Designing a minibinder against Hexamita inflata ferrihemoglobin reductase

How can a small helical protein cover nonpolar side chains that lie among charged ones, while also meeting the exposed backbone of a loop? This site on ferrihemoglobin reductase from Hexamita inflata poses that problem: a helix carries valine and methionine amid arginines and a glutamate, beside a glycine-rich loop. All structures and binding outcomes here are computed rather than measured.

Target sequence: MDRRMAVRKQMLEEFFKSLEGRNLLTKQQASEIRIKPEEVCKHNNYKDAWFSFRGYVYDVTPYNDFHPGGLGCFAEFFGYDVTNAVMVHRHVNIESYIGKLVIGILDGEPLLPNSKKLQIEKGHL

Starting binder, 76 residues in four helices: GVMTYDEYENLFMDLLEKTGSVNKAMKLVLKFVAEQVRKSGKEEAERNLEIASEMLADIKGFPVEDHKYAIRKLLQ

The predicted pose of the binder on its target:
């Protein structure tokens, strides 16, 4: 247990170090930038990936560059809202990793991929 | 052949010691597993993929399917 917790802590520290030199925004700065859901949708692949989460937009491309496949359970949500998916998959603790990657606030209704939209309407997701 | 969970864990820990980086060690394990899958028959490939992915999931705390995805992407 202690060995695995140490590895996970080191992994997070290595990720944050990989962000040094980037011009990151605070949430206050990001709140001044409004992004339409349609613009989020354009960033829908591993090499150019945005999420919306609880009304904020995140560019998660740096995380994908650092940990290929580490967001695999969220891969179908690139370009879409992950709020419900993150709430279901809380054990992944994605918030700790992406919290520094905020780029704006969502200006409009959160969008879901068609397969997950149908599952939510039926109460499965 | 098929490596055991302990053999994969030892590989990861040896690479972590040599590189000093969790990220580098994990990437090297993923590359090693992809090579084992390429060299193996169908049943051996699935066993190696499953065992290594379970070990990495235990270390990272992420789901096994995320690691299988990463390995399969390297095979493409």
């Amino acid at each position: 247990m202690d060995r695995r917790m140490a590895v996970r802590k080191q992994m997070l520290e290595e990720f944050f170090k990989s962000l040094e030199g980037r011009n990151l925004l605070t949430k206050q700065q990001a709140s001044e930038i409004r992004i339409k859901p349609e613009e989020v949708c354009k960033h829908n692949n591993y090499k150019d990936a945005w999420f919306s989460f609880r009304g904020y937009v995140y560019d998660v491309t740096p995380y994908n560059d650092f940990h290929p496949g580490g967001l695999g359970c969220f891969a179908e949500f690139f370009g879409y809202d992950v709020t419900n998916a993150v709430m279901v998959h809380r054990h992944v603790n994605i918030e700790s990793y992406i919290g520094k990657l905020v780029i704006g606030i969502l200006d409009g209704e959160p969008l879901l991929p068609n397969s997950k939209k149908l599952q939510i309407e039926k109460g499965h997701l | 052949g098929v490596m055991t969970y302990d053999e994969y864990e030892n590989l990861f820990m040896d690479l972590l010691e040599k590189t000093g980086s969790v990220n580098k060690a994990m990437k090297l394990v993923l590359k090693f597993v992809a090579e084992q899958v390429r060299k193996s028959g169908k049943e051996e490939a699935e066993r190696n993929l499953e065992i290594a992915s379970e070990m990495l999931a235990d270390i990272k705390g992420f789901p096994v399917e995320d690691h299988k995805y990463a390995i399969r992407k390297l095979l493409q």

Each round edits the parent, the best binder so far, which carries forward unless a variant replaces it.

Round 1. What does Ile59Leu do in helix 3?

Result: Predicted affinity is about the same. Leucine keeps the backbone hydrogen bond to target Arg8 but loses isoleucine's packing against target Arg4 and Val7, suggesting that this packing contributes little here.

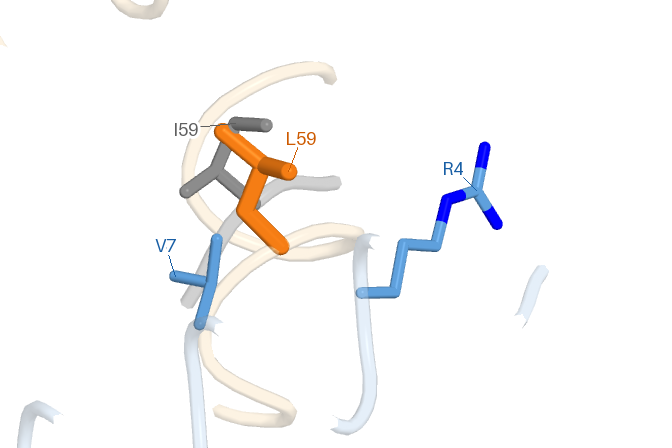
Ile59Leu beside target Arg4 and Val7, with the old side chain gray, the new one orange and target residues blue. These views use one predicted model apiece and draw its polar contacts as dashes; the text counts only contacts that most of the models share.

Round 2. How does Val22Glu, in helix 2, fare?

Result: Predicted affinity is far lower. Valine rests against target Val7, Gln10 and Met11, with a backbone hydrogen bond to Glu14. The variant cannot be placed reliably on the target. A likely cause is the cost of burying a carboxylate in a largely nonpolar patch near another negative charge.

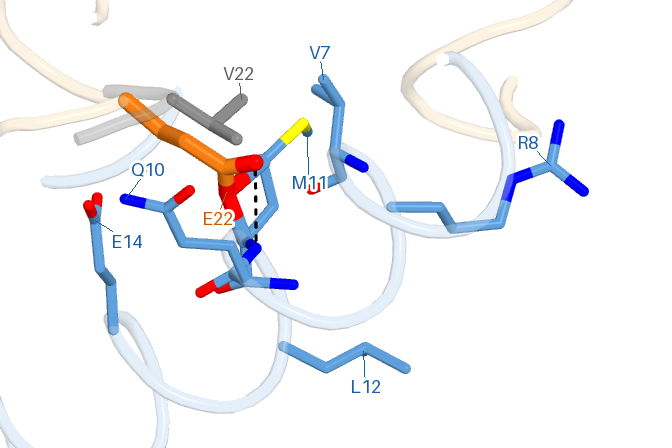
Val22Glu among target Val7, Arg8, Gln10, Met11 and Glu14.

Round 3. What follows from Met13Phe in helix 1?

Result: Predicted affinity is higher, and this variant becomes the parent. Methionine lies against target Arg3, whereas phenylalanine also reaches Val7. The broad ring probably covers more nonpolar surface, outweighing losses that include the salt bridge from binder Asp58 to target Arg4.

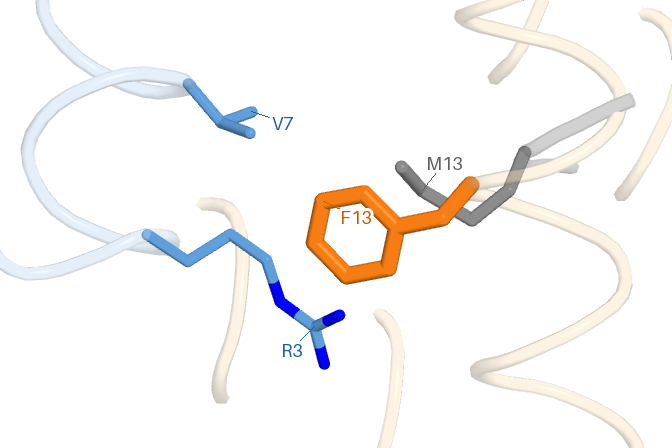
Met13Phe with target Arg3 and Val7.

Round 4. What happens with Gly20Ser, in the loop after helix 1?

Result: Predicted affinity hardly moves. Both residues hydrogen-bond to target Gln10 through the backbone, an interaction that needs no side chain.

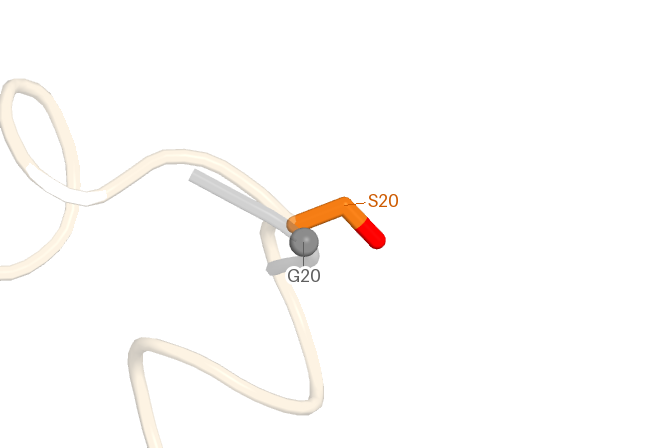
Gly20Ser, with no target residue near enough to be drawn.

Round 5. How does Lys60Ile, in helix 3, compare with the parent?

Result: The edit gives higher predicted affinity and is kept. Lysine touches target Met11 and hydrogen-bonds to target His67, while isoleucine settles against target Val7. A compact side chain without positive charge may sit more comfortably near target Arg8. The gain comes even though binder Tyr5 and Glu9 lose their bonds to target Arg4.

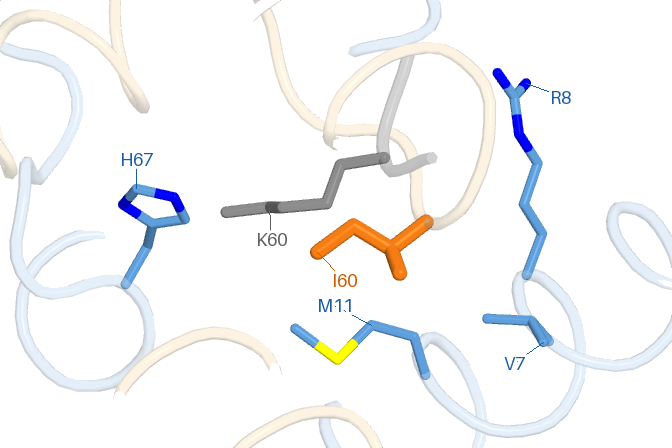
Lys60Ile with target Val7, Arg8, Met11 and His67.

Round 6. What is the effect of Asn23Glu + Asp58Lys + Ala70Gln, in helices 2, 3 and 4?

Result: Predicted affinity is lower. Positions 23 and 58 keep their backbone hydrogen bonds, but Glu23 now sits near the negative target Glu14, and Lys58 near the positive target Arg4. Gln70 retains alanine's contact with target Pro68, reaches Gly69 and hydrogen-bonds to target His67. Repulsion plausibly outweighs these additions, though no edit is tested alone.

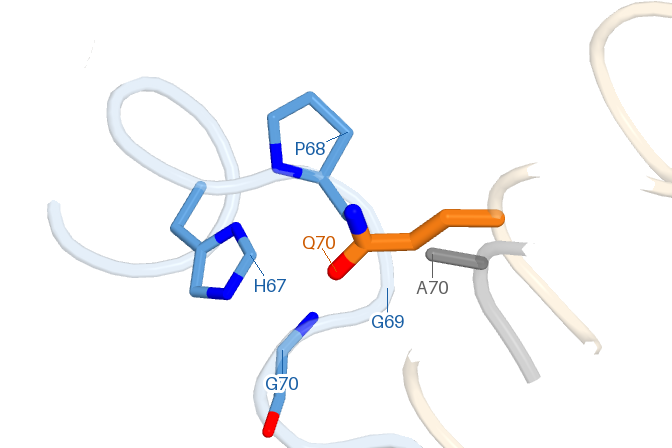
Ala70Gln with target His67, Pro68, Gly69 and Gly70.

Round 7. What comes of Met26Val + His67Gln + Tyr69Val, in helices 2 and 4?

Result: Together they give higher predicted affinity, and all three enter the parent. Met26 lies against target Met11, His67 and Pro68, whereas Val26 only grazes that histidine. Binder Gln67 preserves its predecessor's hydrogen bond to target His67 without the ring packing. Val69 keeps tyrosine's contact with target Gly69 but not Gly72.

Elsewhere, binder Tyr5 and Glu9 regain their bonds to target Arg4. Smaller side chains may let the binder seat better, but the credit cannot be divided among them.

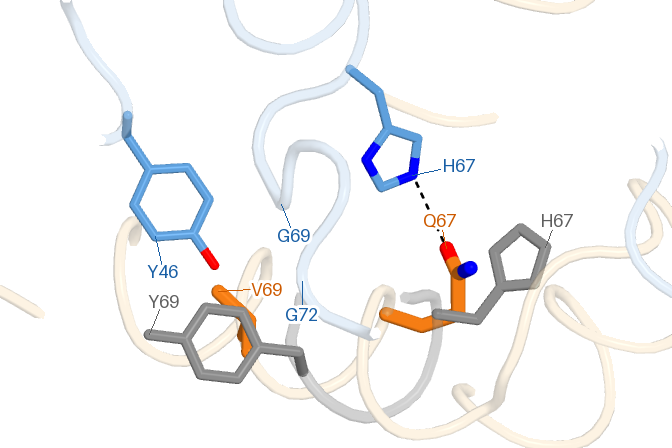
His67Gln + Tyr69Val with target Tyr46, His67, Gly69 and Gly72.

Round 8. What does Phe13Tyr do in helix 1?

Result: Predicted affinity stays level. Either ring covers target Arg3 and Val7, and the added hydroxyl appears to offer nothing further.

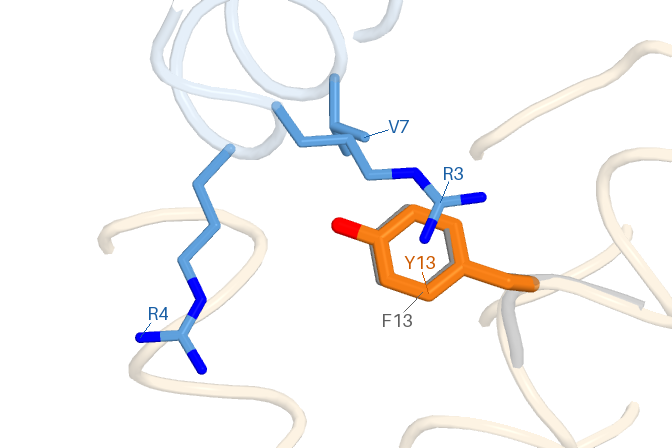
Phe13Tyr with target Arg3, Arg4 and Val7.

Round 9. How does Gln67Asn, in helix 4, fare?

Result: This variant has lower predicted affinity. Glutamine hydrogen-bonds to target His67, which asparagine scarcely reaches. With one methylene fewer, the amide probably falls short of its partner. Binder Ile60 and Val69 also lose their packing against target Met11 and Gly69, respectively.

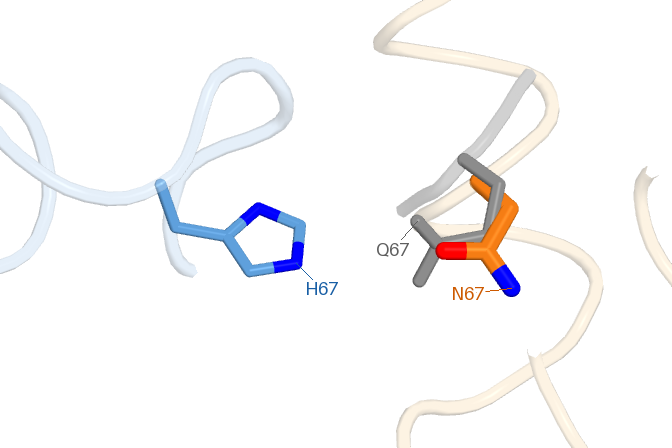
Gln67Asn with target His67.

Round 10. What follows from Phe13Gln + Ile60Trp + Asp66Val, in helices 1, 3 and 4?

Result: Predicted affinity is far lower than the parent's. Gln13 loses the ring's contact with target Val7 and only brushes Arg3. Trp60 touches target Met11, as isoleucine does in this parent, and adds target His67. Val66 lies against target Gly69, Gly72 and Cys73 but cannot reproduce aspartate's hydrogen bonds to the backbone of the latter two. Lost ring packing, added bulk and lost hydrogen bonds could all contribute.

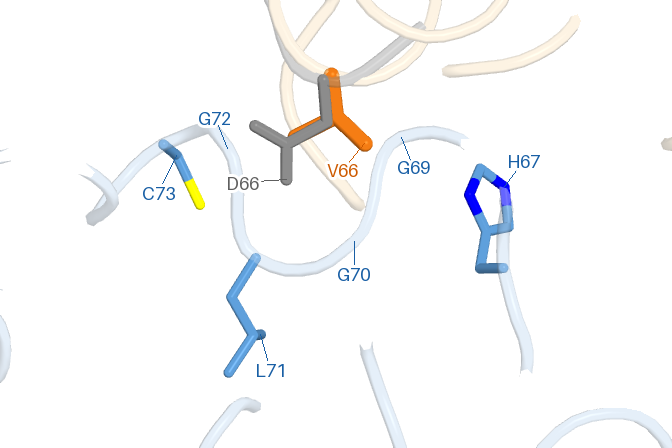
Asp66Val with target His67 and the loop from Gly69 to Cys73.

Round 11. What happens with Ile60Phe in helix 3?

Result: Predicted affinity comes out lower. Phenylalanine keeps the contact with target Met11, adding Val7 and a backbone hydrogen bond to Arg8. However, binder Phe62 leaves target Tyr63, and binder Gln67 loses its bond to target His67. The ring seems to fit at its neighbors' expense.

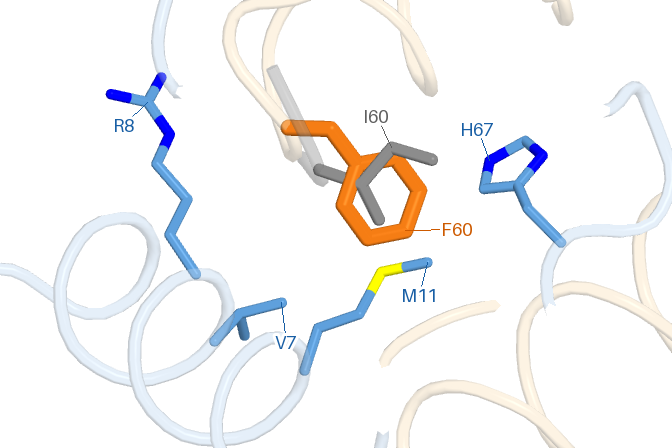
Ile60Phe with target Val7, Arg8, Met11 and His67.

Round 12. What is the effect of Gly1Met + Asn23Gln + Arg47Glu, at the N-terminus and in helices 2 and 3?

Result: Predicted affinity is essentially unchanged. Positions 1 and 47 make no lasting target contact before or after. Gln23 keeps asparagine's backbone bond to target Glu14 and its packing against target Phe66, adding a hydrogen bond to the Phe66 backbone without evident benefit.

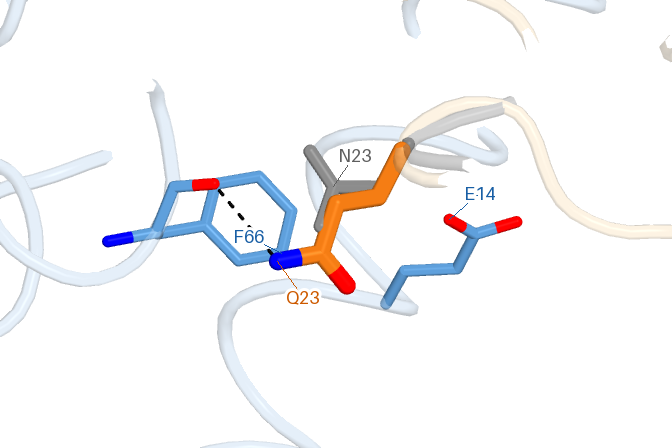
Asn23Gln with target Glu14 and Phe66.

Round 13. How does Asn23Gln + Val37Ile + Ile60Asp, in helices 2 and 3, compare?

Result: Variant and parent have similar predicted affinity. Gln23 behaves as before, and position 37 stays off the interface. Asp60 gives up packing against target Met11 and only skims the surface, while binder Phe62 gains contact with target Met11 and His67. That may compensate, and it suggests that position 60 need not be nonpolar.

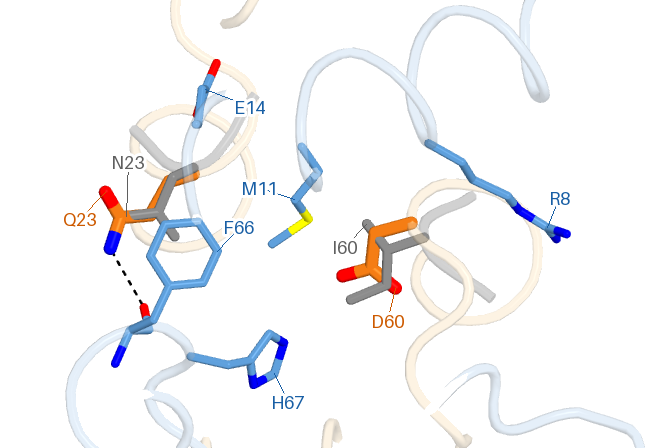
Asn23Gln + Ile60Asp with target Arg8, Met11, Glu14, Phe66 and His67.

Round 14. What does Asn23Leu do in helix 2?

Result: Predicted affinity holds steady. Like asparagine, leucine leans on target Phe66 and bonds to target Glu14 through its backbone, so the side-chain amide appears dispensable.

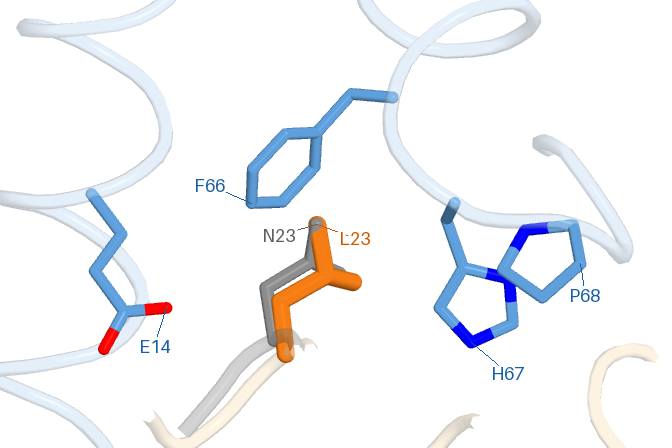
Asn23Leu with target Glu14, Phe66, His67 and Pro68.

Round 15. What about Asn23Gln alone?

Result: There is little change in predicted affinity. The old contacts persist, and the extra hydrogen bond to the backbone of target Phe66 appears again. It may merely replace a bond to water.

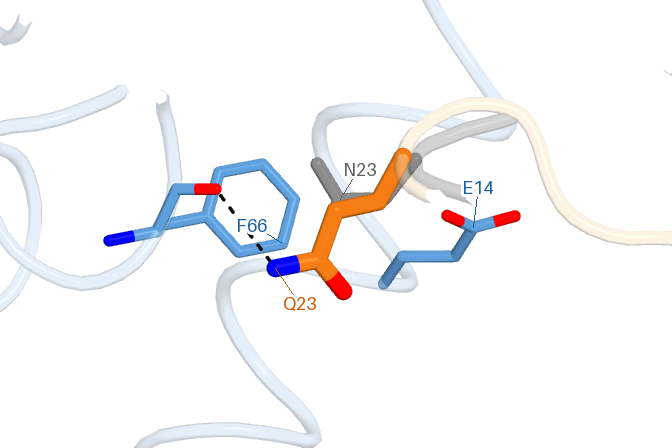
Asn23Gln beside target Glu14 and Phe66.

Round 16. What comes of Lys73Arg in helix 4?

Result: Predicted affinity roughly matches the parent's. Both positive side chains hydrogen-bond to the backbone of target Pro68, and arginine's added packing against target Tyr46 brings no clear advantage.

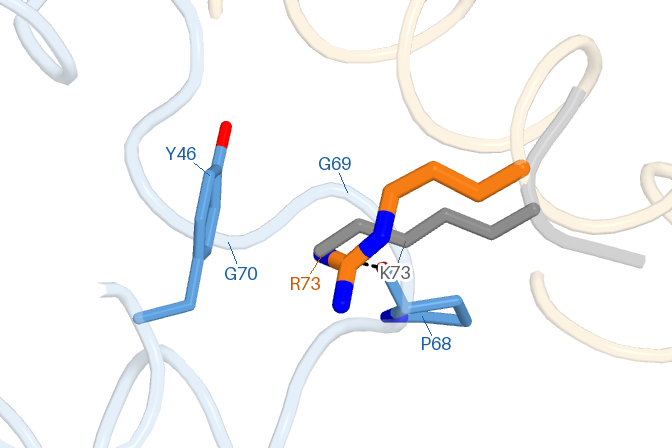
Lys73Arg with target Tyr46, Pro68, Gly69 and Gly70.

Round 17. How does Gly61Tyr, in the loop after helix 3, fare?

Result: Predicted affinity is lower. Glycine makes only glancing contact with target Arg8 and the loop from His91 to Asn93. Tyrosine packs against Arg8 and hydrogen-bonds to it, but binder Phe62 shifts from target Tyr63 and Tyr97 to target His67 and Pro68, and binder Gln67 loses its hydrogen bond. Glycine probably permits a loop shape that positions these neighbors well.

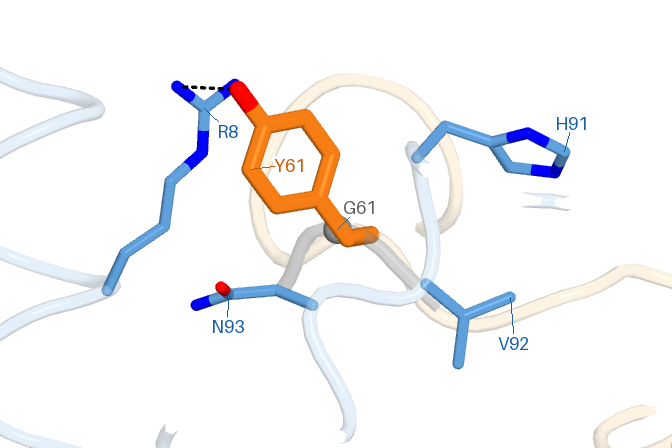
Gly61Tyr with target Arg8, His91, Val92 and Asn93.

Round 18. What happens with Leu30Phe in helix 2?

Result: Predicted affinity remains about the same. Phenylalanine keeps leucine's contact with target Pro68 and extends to target His67. The contacts do not explain why this earns nothing.

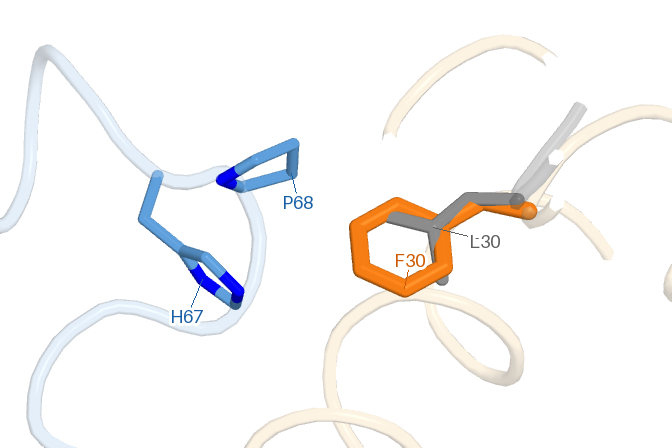
Leu30Phe with target His67 and Pro68.

Round 19. What follows from Asp66Asn in helix 4?

Result: No clear shift in predicted affinity appears. Aspartate hydrogen-bonds to the target backbone at Gly72 and Cys73, asparagine at Gly70 and Gly72, and both rest against Cys73. Hydrogen bonding therefore seems more important here than charge.

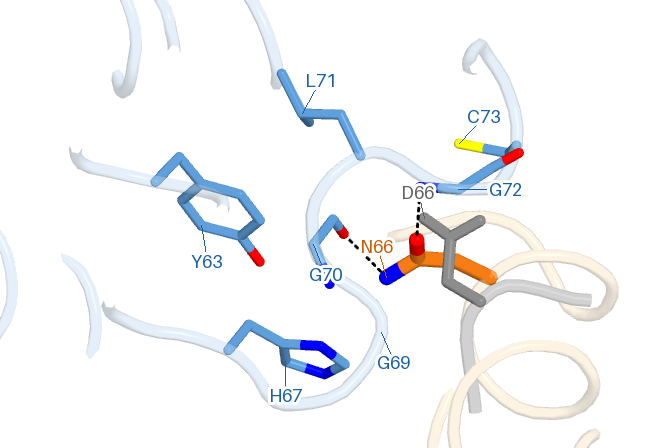
Asp66Asn with target Tyr63, His67 and the loop from Gly69 to Cys73.

The best design overall is the variant from round 7, carrying Met13Phe + Met26Val + Lys60Ile + His67Gln + Tyr69Val. Its predicted affinity is far higher than the starting binder's, and its interface is modelled with confidence.

Its sequence: GVMTYDEYENLFFDLLEKTGSVNKAVKLVLKFVAEQVRKSGKEEAERNLEIASEMLADIIGFPVEDQKVAIRKLLQ

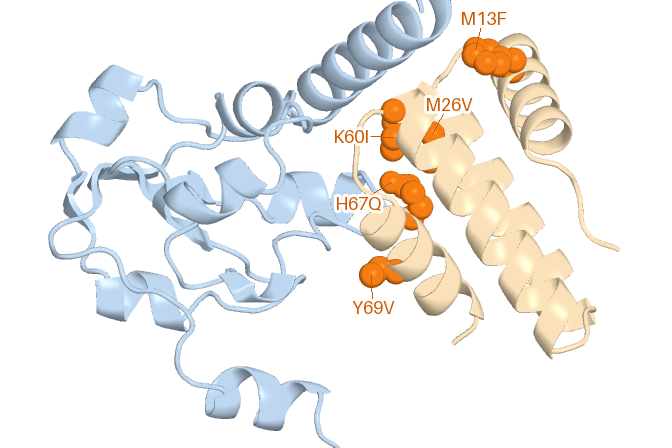
The whole final complex, with the target pale blue, the binder pale orange and side chains that differ from the start as orange spheres.

Against the target helix, the predictions favor an aromatic ring at binder position 13 to cover target Arg3 and Val7, and a small nonpolar residue, valine, at 22 against target Val7 and Met11. Binder Tyr5, Glu9 and Ser21 supply polar partners for target Arg4 and Glu14. Position 60 does best with a compact side chain: isoleucine is favored over lysine and phenylalanine, and aspartate is tolerated in the combination tried.

Against the target loops, they favor glycine at binder position 61, with Phe62 resting on target Tyr63, Val92 and Tyr97. Position 66 suits aspartate or asparagine for bonding to the target backbone, and 67 suits a side chain long enough to bond to target His67, such as glutamine. Positions 20, 23, 30 and 73 accept some variation. The predictions argue against a buried carboxylate at 22, large rings at 60 or 61 and, less certainly, like charges beside target Arg4 and Glu14.